User: A helix-borne phenylalanine, with lysines and arginines around it, stands out in this site on the ribonuclease P protein component of Aeromonas hydrophila subsp. hydrophila.

The target sequence is: MPTQHTFSRELRLLTPEHFKRVFAEPVRAASPQITLLACPNTLEHPRLGLAVPKKALKRAVWRNRVKRVVRESFRLNQANLPAIDIVVIAKAGVKEMDNEELFKLLEKLWRTLSRRCNG

The starting nanobody is: QVQLQESGGGLVQAGGSLRLSCAASGTNFDDDTFGWYRQAPGKQREWVAGILSGYPPLYADFVKGRFTISRDNAKNTVFLQMNSLKPEDTAVYYCNRLGGGDDPEDSPWGKGTQVTVSS

Predicted starting complex, target first:
Amino acid sequence: MPTQHTFSRELRLLTPEHFKRVFAEPVRAASPQITLLACPNTLEHPRLGLAVPKKALKRAVWRNRVKRVVRESFRLNQANLPAIDIVVIAKAGVKEMDNEELFKLLEKLWRTLSRRCNG
Amino acid sequence: QVQLQESGGGLVQAGGSLRLSCAASGTNFDDDTFGWYRQAPGKQREWVAGILSGYPPLYADFVKGRFTISRDNAKNTVFLQMNSLKPEDTAVYYCNRLGGGDDPEDSPWGKGTQVTVSS
């Protein structure tokens, strides 16, 4: 069975049009290390897109670690998120954080997004 | 906290061009996301264009290839080149981080720069 141990495709933002909708009127939650931008969608679940630019994180191992942690955090928290499309933007400061710090930061940012999107 | 100051607006005849500038002060300009927005009298502020590091710029549909957003990291400046201007482009133009203004302590709106396009 090919389990959904990775994100399933319907939970991903994949196209420029997906990102454009988010950029048009986003709700923002941010720290010095990570910015989240989100907008409501018409689905019954959240979706996640990642922007982990090479200019911010030059080493592939750094980028892959950030992507892995963000996806796992999203997977663990998605039941508590509204039906929003979310773009996670990694900044250079994220390489200074260990995984535990990054998980805690993301949990705070998901809660901030939920509050701002529901309020 | 990033502080942003818009300039470059003015009066121009239809078909003309203007180049708006957005000077940023603060840290992490290279890692940040930026957008241009506009607000015509009696209307809500609307997104015009967005740029983030490592991803192609995105534009609202009404731009139709007439405007170009760009950034100069050495000068901490975001630009909006506006060509083929129409009277309906008349508005106060603002720059901000994408999703800025939802948290005024993080990314407050500036005063904007007036663009007036005469027939």
């Amino acid at each position: 069975m090919p389990t959904q141990h990775t994100f399933s495709r319907e939970l991903r933002l994949l196209t420029p049009e997906h990102f454009k909708r988010v950029f048009a009127e986003p709700v923002r939650a941010a720290s010095p290390q990570i910015t989240l931008l989100a907008c409501p969608n018409t689905l019954e679940h959240p979706r996640l897109g990642l922007a982990v630019p090479k200019k911010a994180l030059k080493r592939a191992v750094w980028r892959n670690r950030v992507k892995r942690v963000v996806r796992e955090s999203f997977r663990l928290n998605q039941a508590n998120l509204p039906a929003i499309d979310i773009v996670v933007i990694a900044k250079a400061g994220v390489k200074e954080m260990d995984n535990e710090e990054l998980f805690k930061l993301l949990e705070k940012l998901w809660r901030t997004l939920s509050r701002r999107c529901n309020g | 906290q990033v502080q942003l100051q818009e300039s470059g607006g003015g009066l121009v005849q239809a078909g003309g061009s203007l180049r708006l500038s957005c000077a940023a002060s603060g840290t992490n300009f290279d890692d940040d996301t930026f957008g241009w927005y506009r607000q015509a009298p009696g209307k809500q502020r609307e997104w015009v264009a967005g740029i983030l590091s490592g991803y192609p710029p995105l534009y609202a549909d009404f731009v139709k290839g007439r405007f170009t957003i760009s950034r100069d990291n050495a000068k901490n400046t975001v630009f909006l080149q506006m060509n083929s201007l129409k009277p309906e482009d008349t508005a106060v133009y603002y720059c901000n981080r994408l999703g800025g203004g939802d948290d005024p302590e993080d990314s407050p709106w500036g005063k904007g720069t007036q663009v007036t396009v005469s027939s």

How do they meet?

Advisor: Structures and binding changes alike come from a prediction model, and none is measured. Numbering runs sequentially along each chain, without an antibody scheme.

That phenylalanine is target Phe23, contacted by the binder's framework Trp47, CDR2 Leu52 and Leu58, and CDR3 Leu98. Binder Asp61 and Asp106 form salt bridges with target Lys20 and Arg28, respectively.

User: What does the opening round, D31I+D106Y, do?

Advisor: Binder Asp31 in CDR1 rests against target Lys91 and hydrogen-bonds to the Ala92 backbone, while Asp106 pairs with target Arg28. The variant is predicted to impair binding severely. No reliable pose emerges, possibly because two acids facing basic residues disappear together.

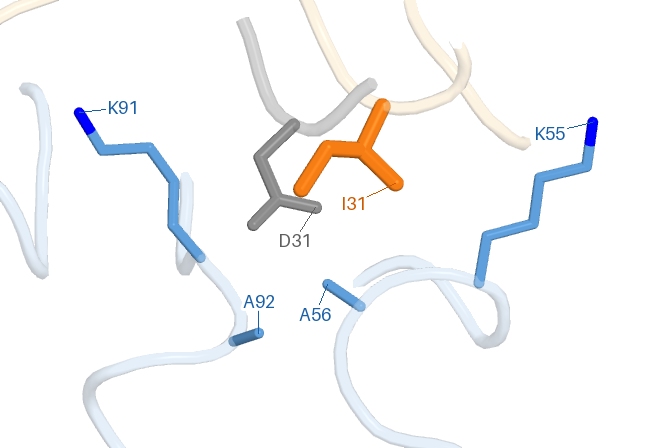
D31I is shown near target Lys91 and Ala92, with the old side chain gray, the new one orange and target residues blue. Here and below, any dashes link polar atoms that lie close in one sampled model; only those that persist from model to model count as bonds in the text.

User: What about S53R+G99N?

Advisor: Ser53 in CDR2 grazes target Pro53 and Lys55, and Gly99 in CDR3 grazes target Pro26 and Arg28. The calculation strongly disfavors the pair. The binder cannot be placed with confidence; arginine near a lysine or crowding at position 99 could be responsible.

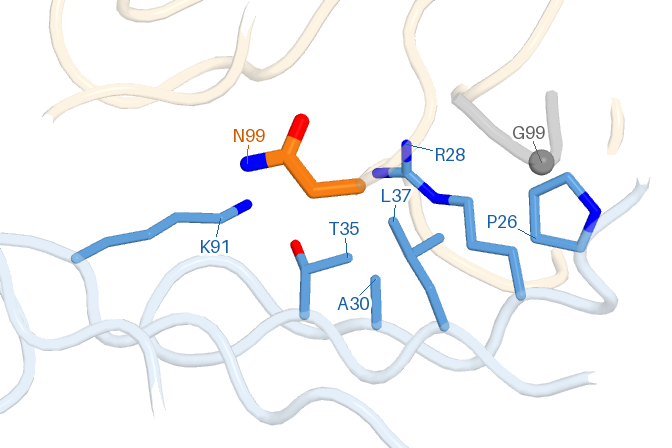
G99N is overlaid on the earlier pose near target Pro26 and Arg28.

User: And D31K+G99H?

Advisor: Asp31 meets target Lys91 and Ala92, and Gly99 lies lightly against Pro26 and Arg28. This variant underperforms badly in silico. Its pose is uncertain, so repulsion from target Lys91 and histidine's bulk are only candidate causes.

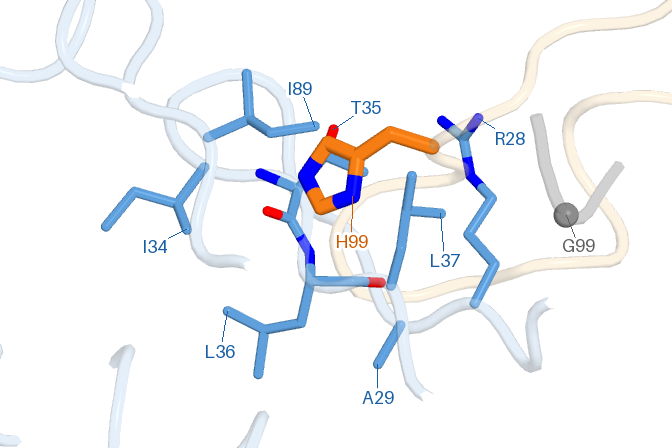
G99H is overlaid on the earlier pose near target Arg28, Thr35 and Leu37.

User: How does Y59T+D102Q fare?

Advisor: Tyr59 in CDR2 just reaches target Lys20, and Asp102 in CDR3 skims Val27 and Arg28. The pair is predicted to improve binding and becomes the best design so far. Thr59 remains marginal, but Gln102 hydrogen-bonds to the target's Pro26 backbone and lies against Val27, while binder Leu52 gains target Ile89. Glutamine's reach may help, though neither substitution is tested alone.

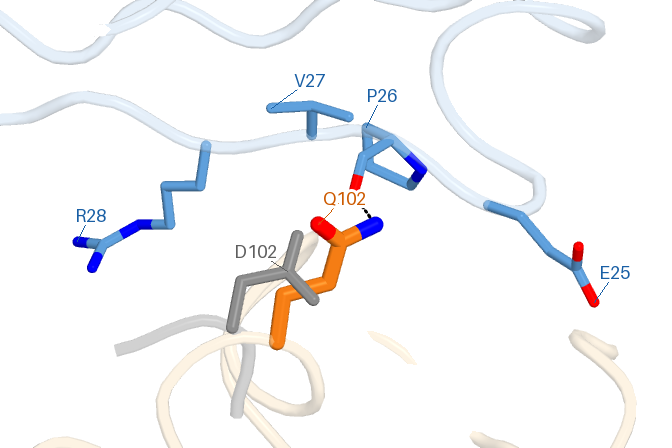
D102Q is shown beside target Pro26, Val27 and Arg28.

User: What does S53Q do on that background?

Advisor: Binder Ser53 now sits against target Pro53. Predicted binding is essentially unchanged, so serine stays. Glutamine contacts target Lys55 instead, apparently an even trade.

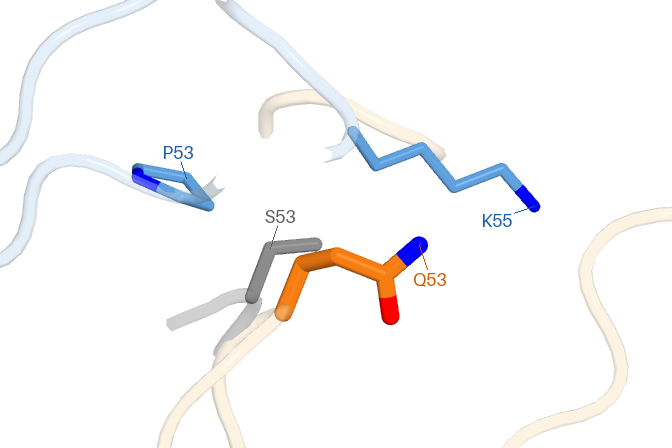
S53Q is shown with target Pro53 and Lys55.

User: And D31E?

Advisor: Asp31 at this stage touches target Lys91 without the bond to Ala92. The variant outperforms the best design so far in silico and replaces it. Glu31 keeps the Lys91 contact and recovers the backbone hydrogen bond, probably because an extra methylene carries the same charge farther.

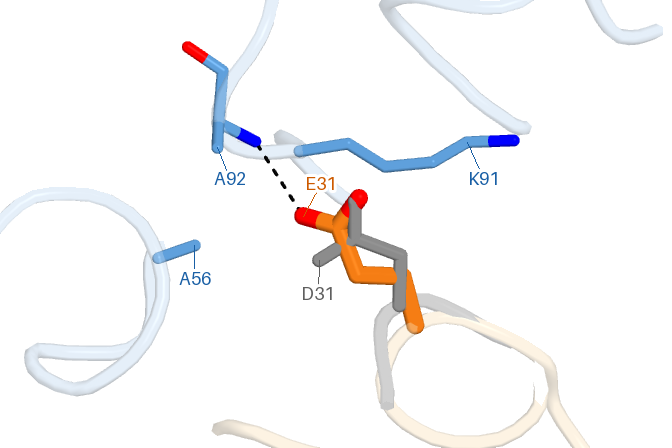
D31E is shown beside target Lys91 and Ala92.

User: What happens with P57T+G101P?

Advisor: Neither Pro57 in CDR2 nor Gly101 in CDR3 touches the target consistently. The pair is heavily disfavored by the calculation. Pro101 grazes target Lys91 and binder Thr33 and Tyr37 reach Phe23, but Gln102 loses target Val27. Removing one proline and adding another may reshape the loops.

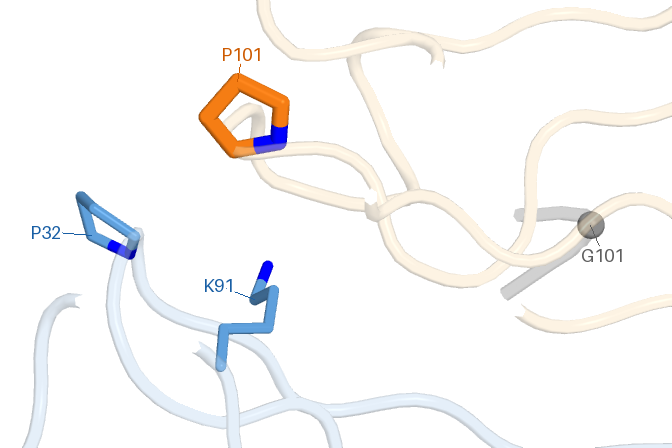
G101P is shown near target Pro32 and Lys91, with the old binder overlaid on the new pose.

User: How about G50T+L52S?

Advisor: In CDR2, Gly50 brushes target Phe23, and Leu52 contacts Phe23 and Ile89. The calculation finds little difference, and neither substitution is kept. Thr50 meets Phe23 and hydrogen-bonds to its backbone, while Ser52 retains only Phe23 and binder Trp47 loses it. Gains and losses around the ring seem to cancel.

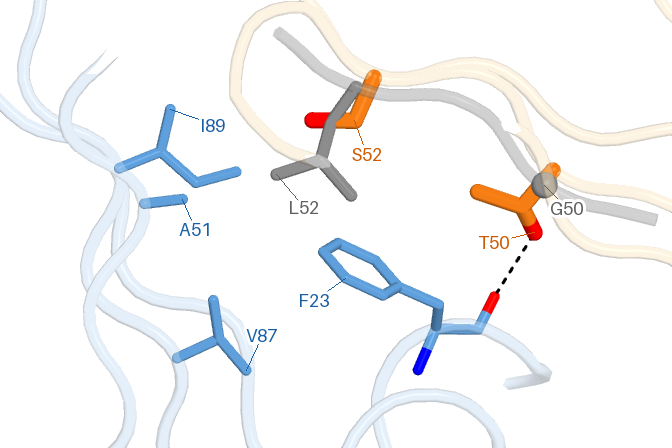
G50T+L52S is shown with target Phe23 and Ile89.

User: And Y55V+G99A?

Advisor: Tyr55 in CDR2 leans on target Phe19, and Gly99 skims Pro26 and Arg28. A large loss of binding is predicted. Val55 only grazes target Ala51, Ala99 meets Thr35, and binder Gln102 leaves Val27. The missing aromatic ring or a displaced CDR3 could explain it.

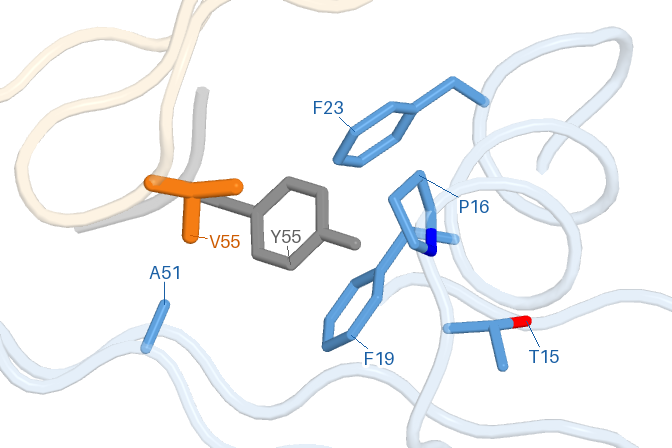
Y55V is shown near target Phe19, Phe23 and Ala51.

User: What does S53Y+Q102F do?

Advisor: Ser53 contacts target Pro53, and Gln102 contacts target Val27. The variant underperforms in silico. The pose shifts, with Tyr53 against target Lys55 and Ala56 and Phe102 lacking a steady partner. Phenylalanine cannot offer glutamine's side-chain hydrogen bonds, though the tyrosine may also contribute.

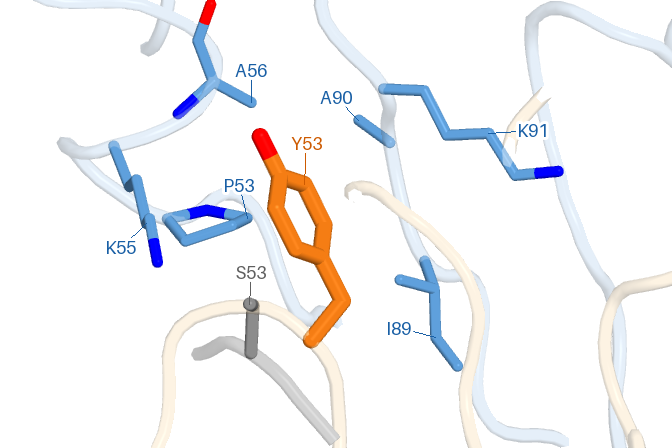
S53Y is shown near target Pro53, Lys55 and Ala56.

User: What about G101P alone?

Advisor: Gly101 has no lasting target contact. Proline is predicted to impair binding. It finds no partner either, and in a shifted pose binder Tyr55 loses target Phe19 while Leu58 loses Lys20 and Phe23. On this background, a stiffer CDR3 may seat the binder differently.

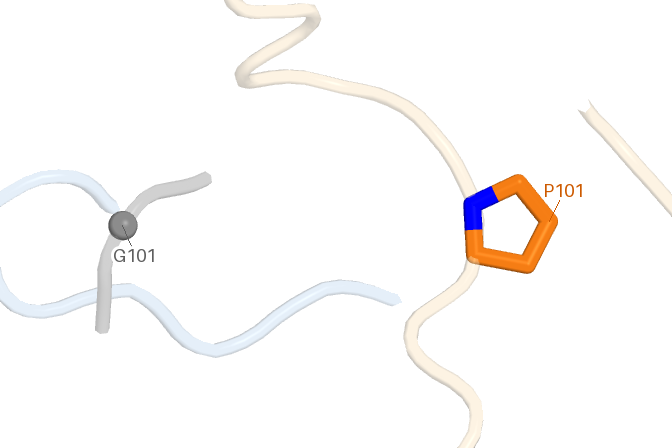
G101P is shown with the old binder overlaid on the new pose and no target residue close enough to draw.

User: And N28D+G101P?

Advisor: Binder Asn28 in CDR1, like Gly101, makes no steady contact. The calculation favors this pair, making it the best design so far. Pro101 brushes target Arg28, and the backbones of binder Leu98 and Gly100 gain hydrogen bonds to that arginine. Since proline alone underperforms, Asp28 makes the difference here, yet it has no steady contact to explain why. Long-range attraction to a basic target is one possibility.

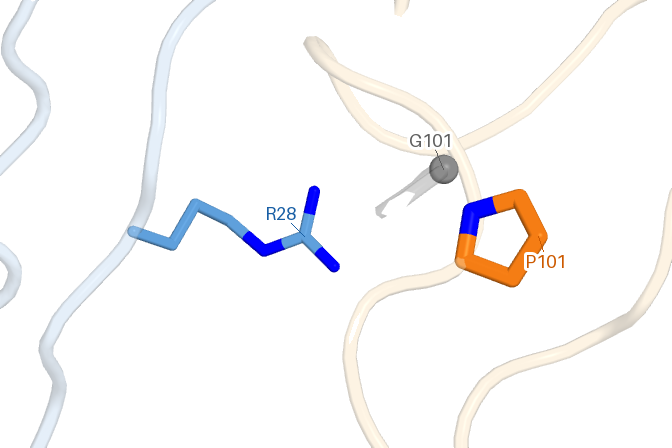
G101P is shown beside target Arg28.

User: What does D30S do from there?

Advisor: Asp30 in CDR1 has no consistent target partner. Replacing it is predicted to impair binding greatly. Ser30 has none either, but binder Tyr55 loses target Phe19 and Phe23, and Ser53 loses Pro53, despite gains elsewhere. The acid may act indirectly, through charge or loop shape.

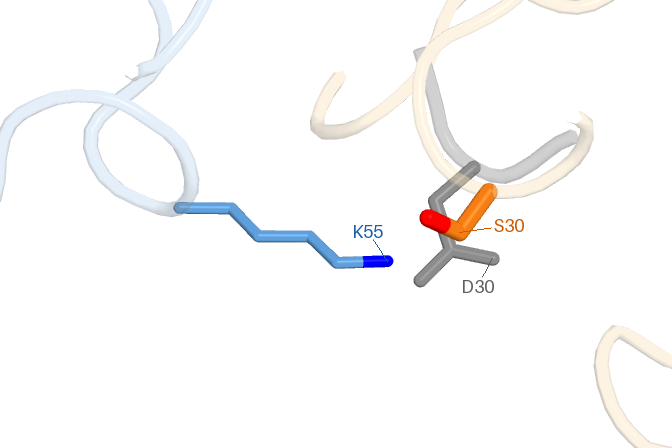
D30S is shown with target Lys55.

User: How does L58R+G99V fare?

Advisor: Leu58 nestles against target Phe19, Lys20 and Phe23, while Gly99 skims Pro26 and Arg28. The pair underperforms by a wide margin in silico. No dependable pose results. A positive charge on that largely nonpolar patch, or branching at position 99, could be the cause.

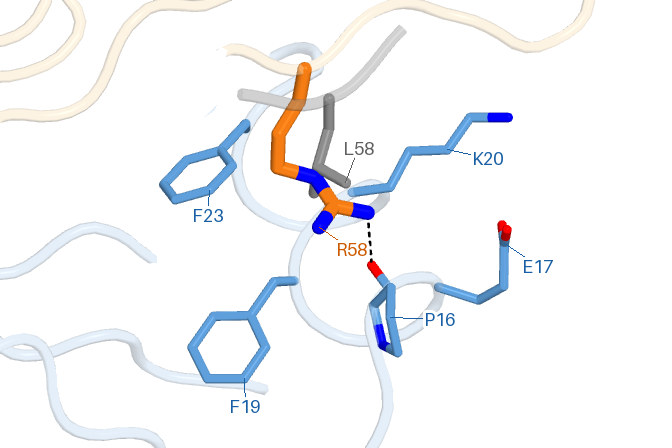
L58R is shown near target Phe19, Lys20 and Phe23.

User: And G54D?

Advisor: Gly54 in CDR2 lightly touches target Ala51, Val52 and Pro53. Aspartate is strongly disfavored by the calculation. It contacts target Lys55 and hydrogen-bonds to its backbone, but binder Asp61 ends up near the like-charged target Glu17. That repulsion, or losing glycine's backbone freedom, may outweigh the gain.

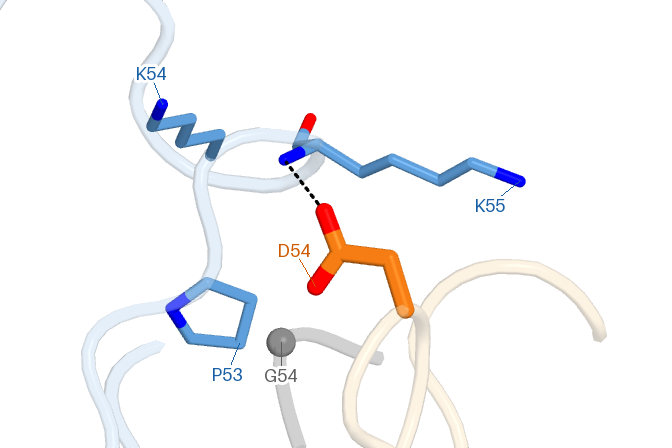
G54D is shown near target Pro53, Lys54 and Lys55, with the old binder overlaid on the new pose.

User: What about G99T+Q102D?

Advisor: Gly99 grazes target Pro26 and Arg28; Gln102 hydrogen-bonds to both their backbones and lies against Val27 and Arg28. The substitutions are predicted to impair binding sharply. The pose moves, putting Thr99 against target Thr35 and Ile89 and Asp102 by Ala29 and Ala30, salt-bridged to Arg116. CDR2 loses its hold on target Phe19, Pro53 and Ile89, which probably costs more than the bridge supplies.

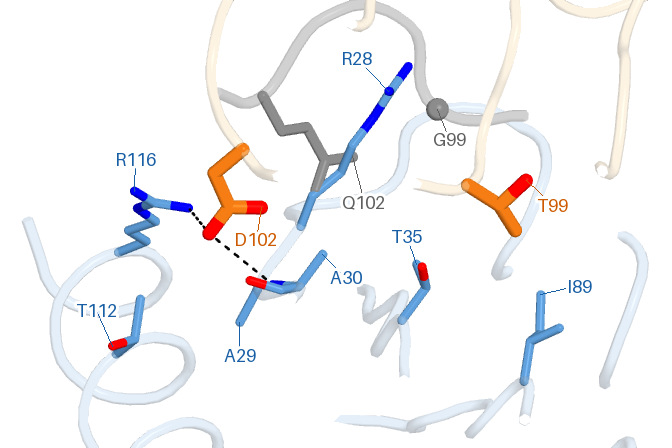
G99T+Q102D is shown near target Ala30, Thr35 and Arg116, with the old binder overlaid on the new pose.

User: And S53W+P101Y?

Advisor: Ser53 rests on target Pro53, and Pro101 brushes target Arg28. The variant falls far behind in silico. In a shifted pose, Trp53 meets target Lys55 and Ala56, Tyr101 has no steady partner, and binder Gly100 and Gln102 lose hydrogen bonds to Arg28. Either added bulk or the loss of proline's constraint could unsettle CDR3.

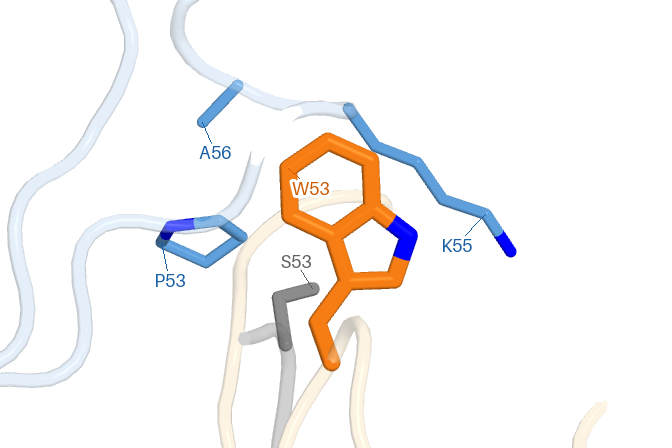
S53W is shown with target Pro53, Lys55 and Ala56.

User: What does Y55F+P101Y do?

Advisor: Tyr55 contacts target Phe19 and Phe23, and Pro101 skims Arg28. The calculation disfavors the pair heavily. Phe55 keeps both aromatic contacts, while Tyr101 reaches target Glu25 and the Pro26 backbone. Binder Gly100 loses its bond to Arg28, and Asp103 its salt bridge with target Arg116. This suggests position 101 without isolating it.

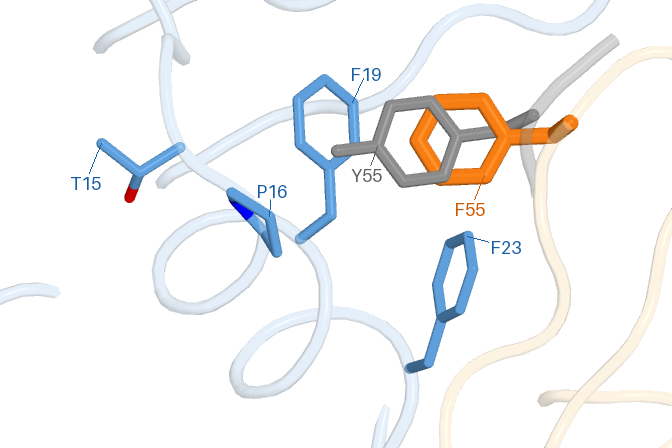
Y55F is shown beside target Phe19 and Phe23.

User: How about T33R+G50P?

Advisor: Thr33 in CDR1 just reaches target Leu37 and Ile89, and Gly50 brushes Phe23. This round's variant underperforms severely in silico. Arg33 grazes target Lys91 and Pro50 meets Phe23, while binder Glu31 loses its Ala92 bond and Tyr55 loses Phe23. Positive charge near lysine or strain from proline may be responsible.

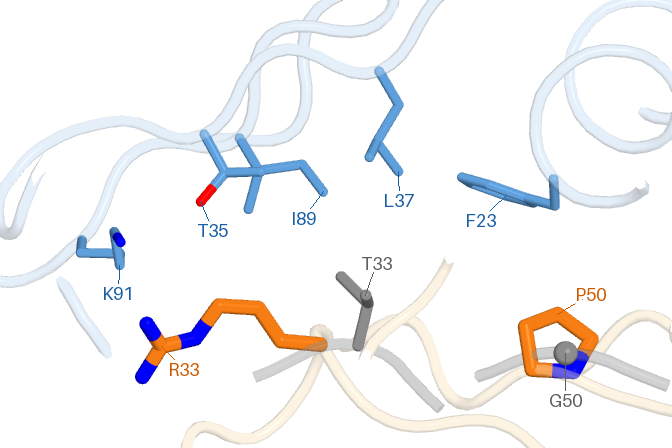
T33R+G50P is shown near target Phe23, Ile89 and Lys91.

User: Which design is best overall?

Advisor: The one carrying N28D+D31E+Y59T+G101P+D102Q, which far outperforms the start in silico and has a confidently predicted interface.

Its sequence is: QVQLQESGGGLVQAGGSLRLSCAASGTDFDEDTFGWYRQAPGKQREWVAGILSGYPPLTADFVKGRFTISRDNAKNTVFLQMNSLKPEDTAVYYCNRLGGPQDPEDSPWGKGTQVTVSS

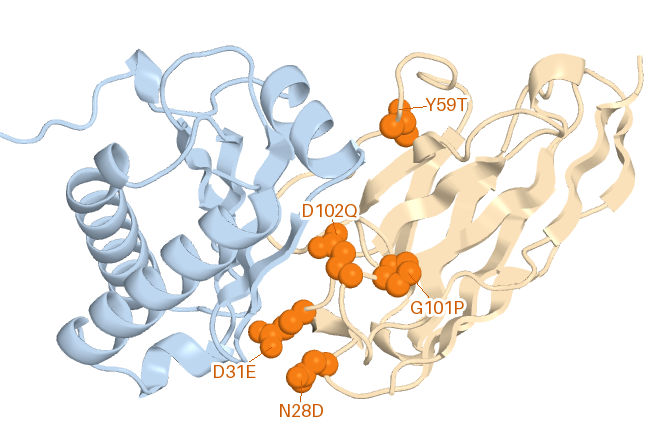
The final complex shows the target in pale blue, the binder in pale orange and side chains that differ from the start as orange spheres.

User: What does this target want from a binder?

Advisor: The predictions favor hydrophobic and aromatic cover for target Phe23, from binder Trp47, Leu52, Tyr55, Leu58 and Leu98, with Tyr55 and Leu58 also reaching Phe19. Around that core they favor binder acids facing target bases: Glu31 at Lys91, long enough to bond to the Ala92 backbone, Asp61 at Lys20, Asp103 at Arg116 and Asp106 at Arg28. Binder Asp28 and Asp30 appear useful even without steady contacts.

In CDR3, the favored arrangement holds target Arg28 through the backbones of Leu98 and Gly100, while Gln102 hydrogen-bonds to the target backbone. Pro101 is favored only alongside Asp28.

The calculations argue against removing CDR1 acids, adding positive charge or putting aspartate at binder position 54, and large residues at position 53 show no benefit. Every variant replacing Gly99 fares far worse, although these, like those adding lysine or arginine, always carry a second substitution. New contacts are no guarantee of better predicted binding when those around Phe23 or Arg28 are given up.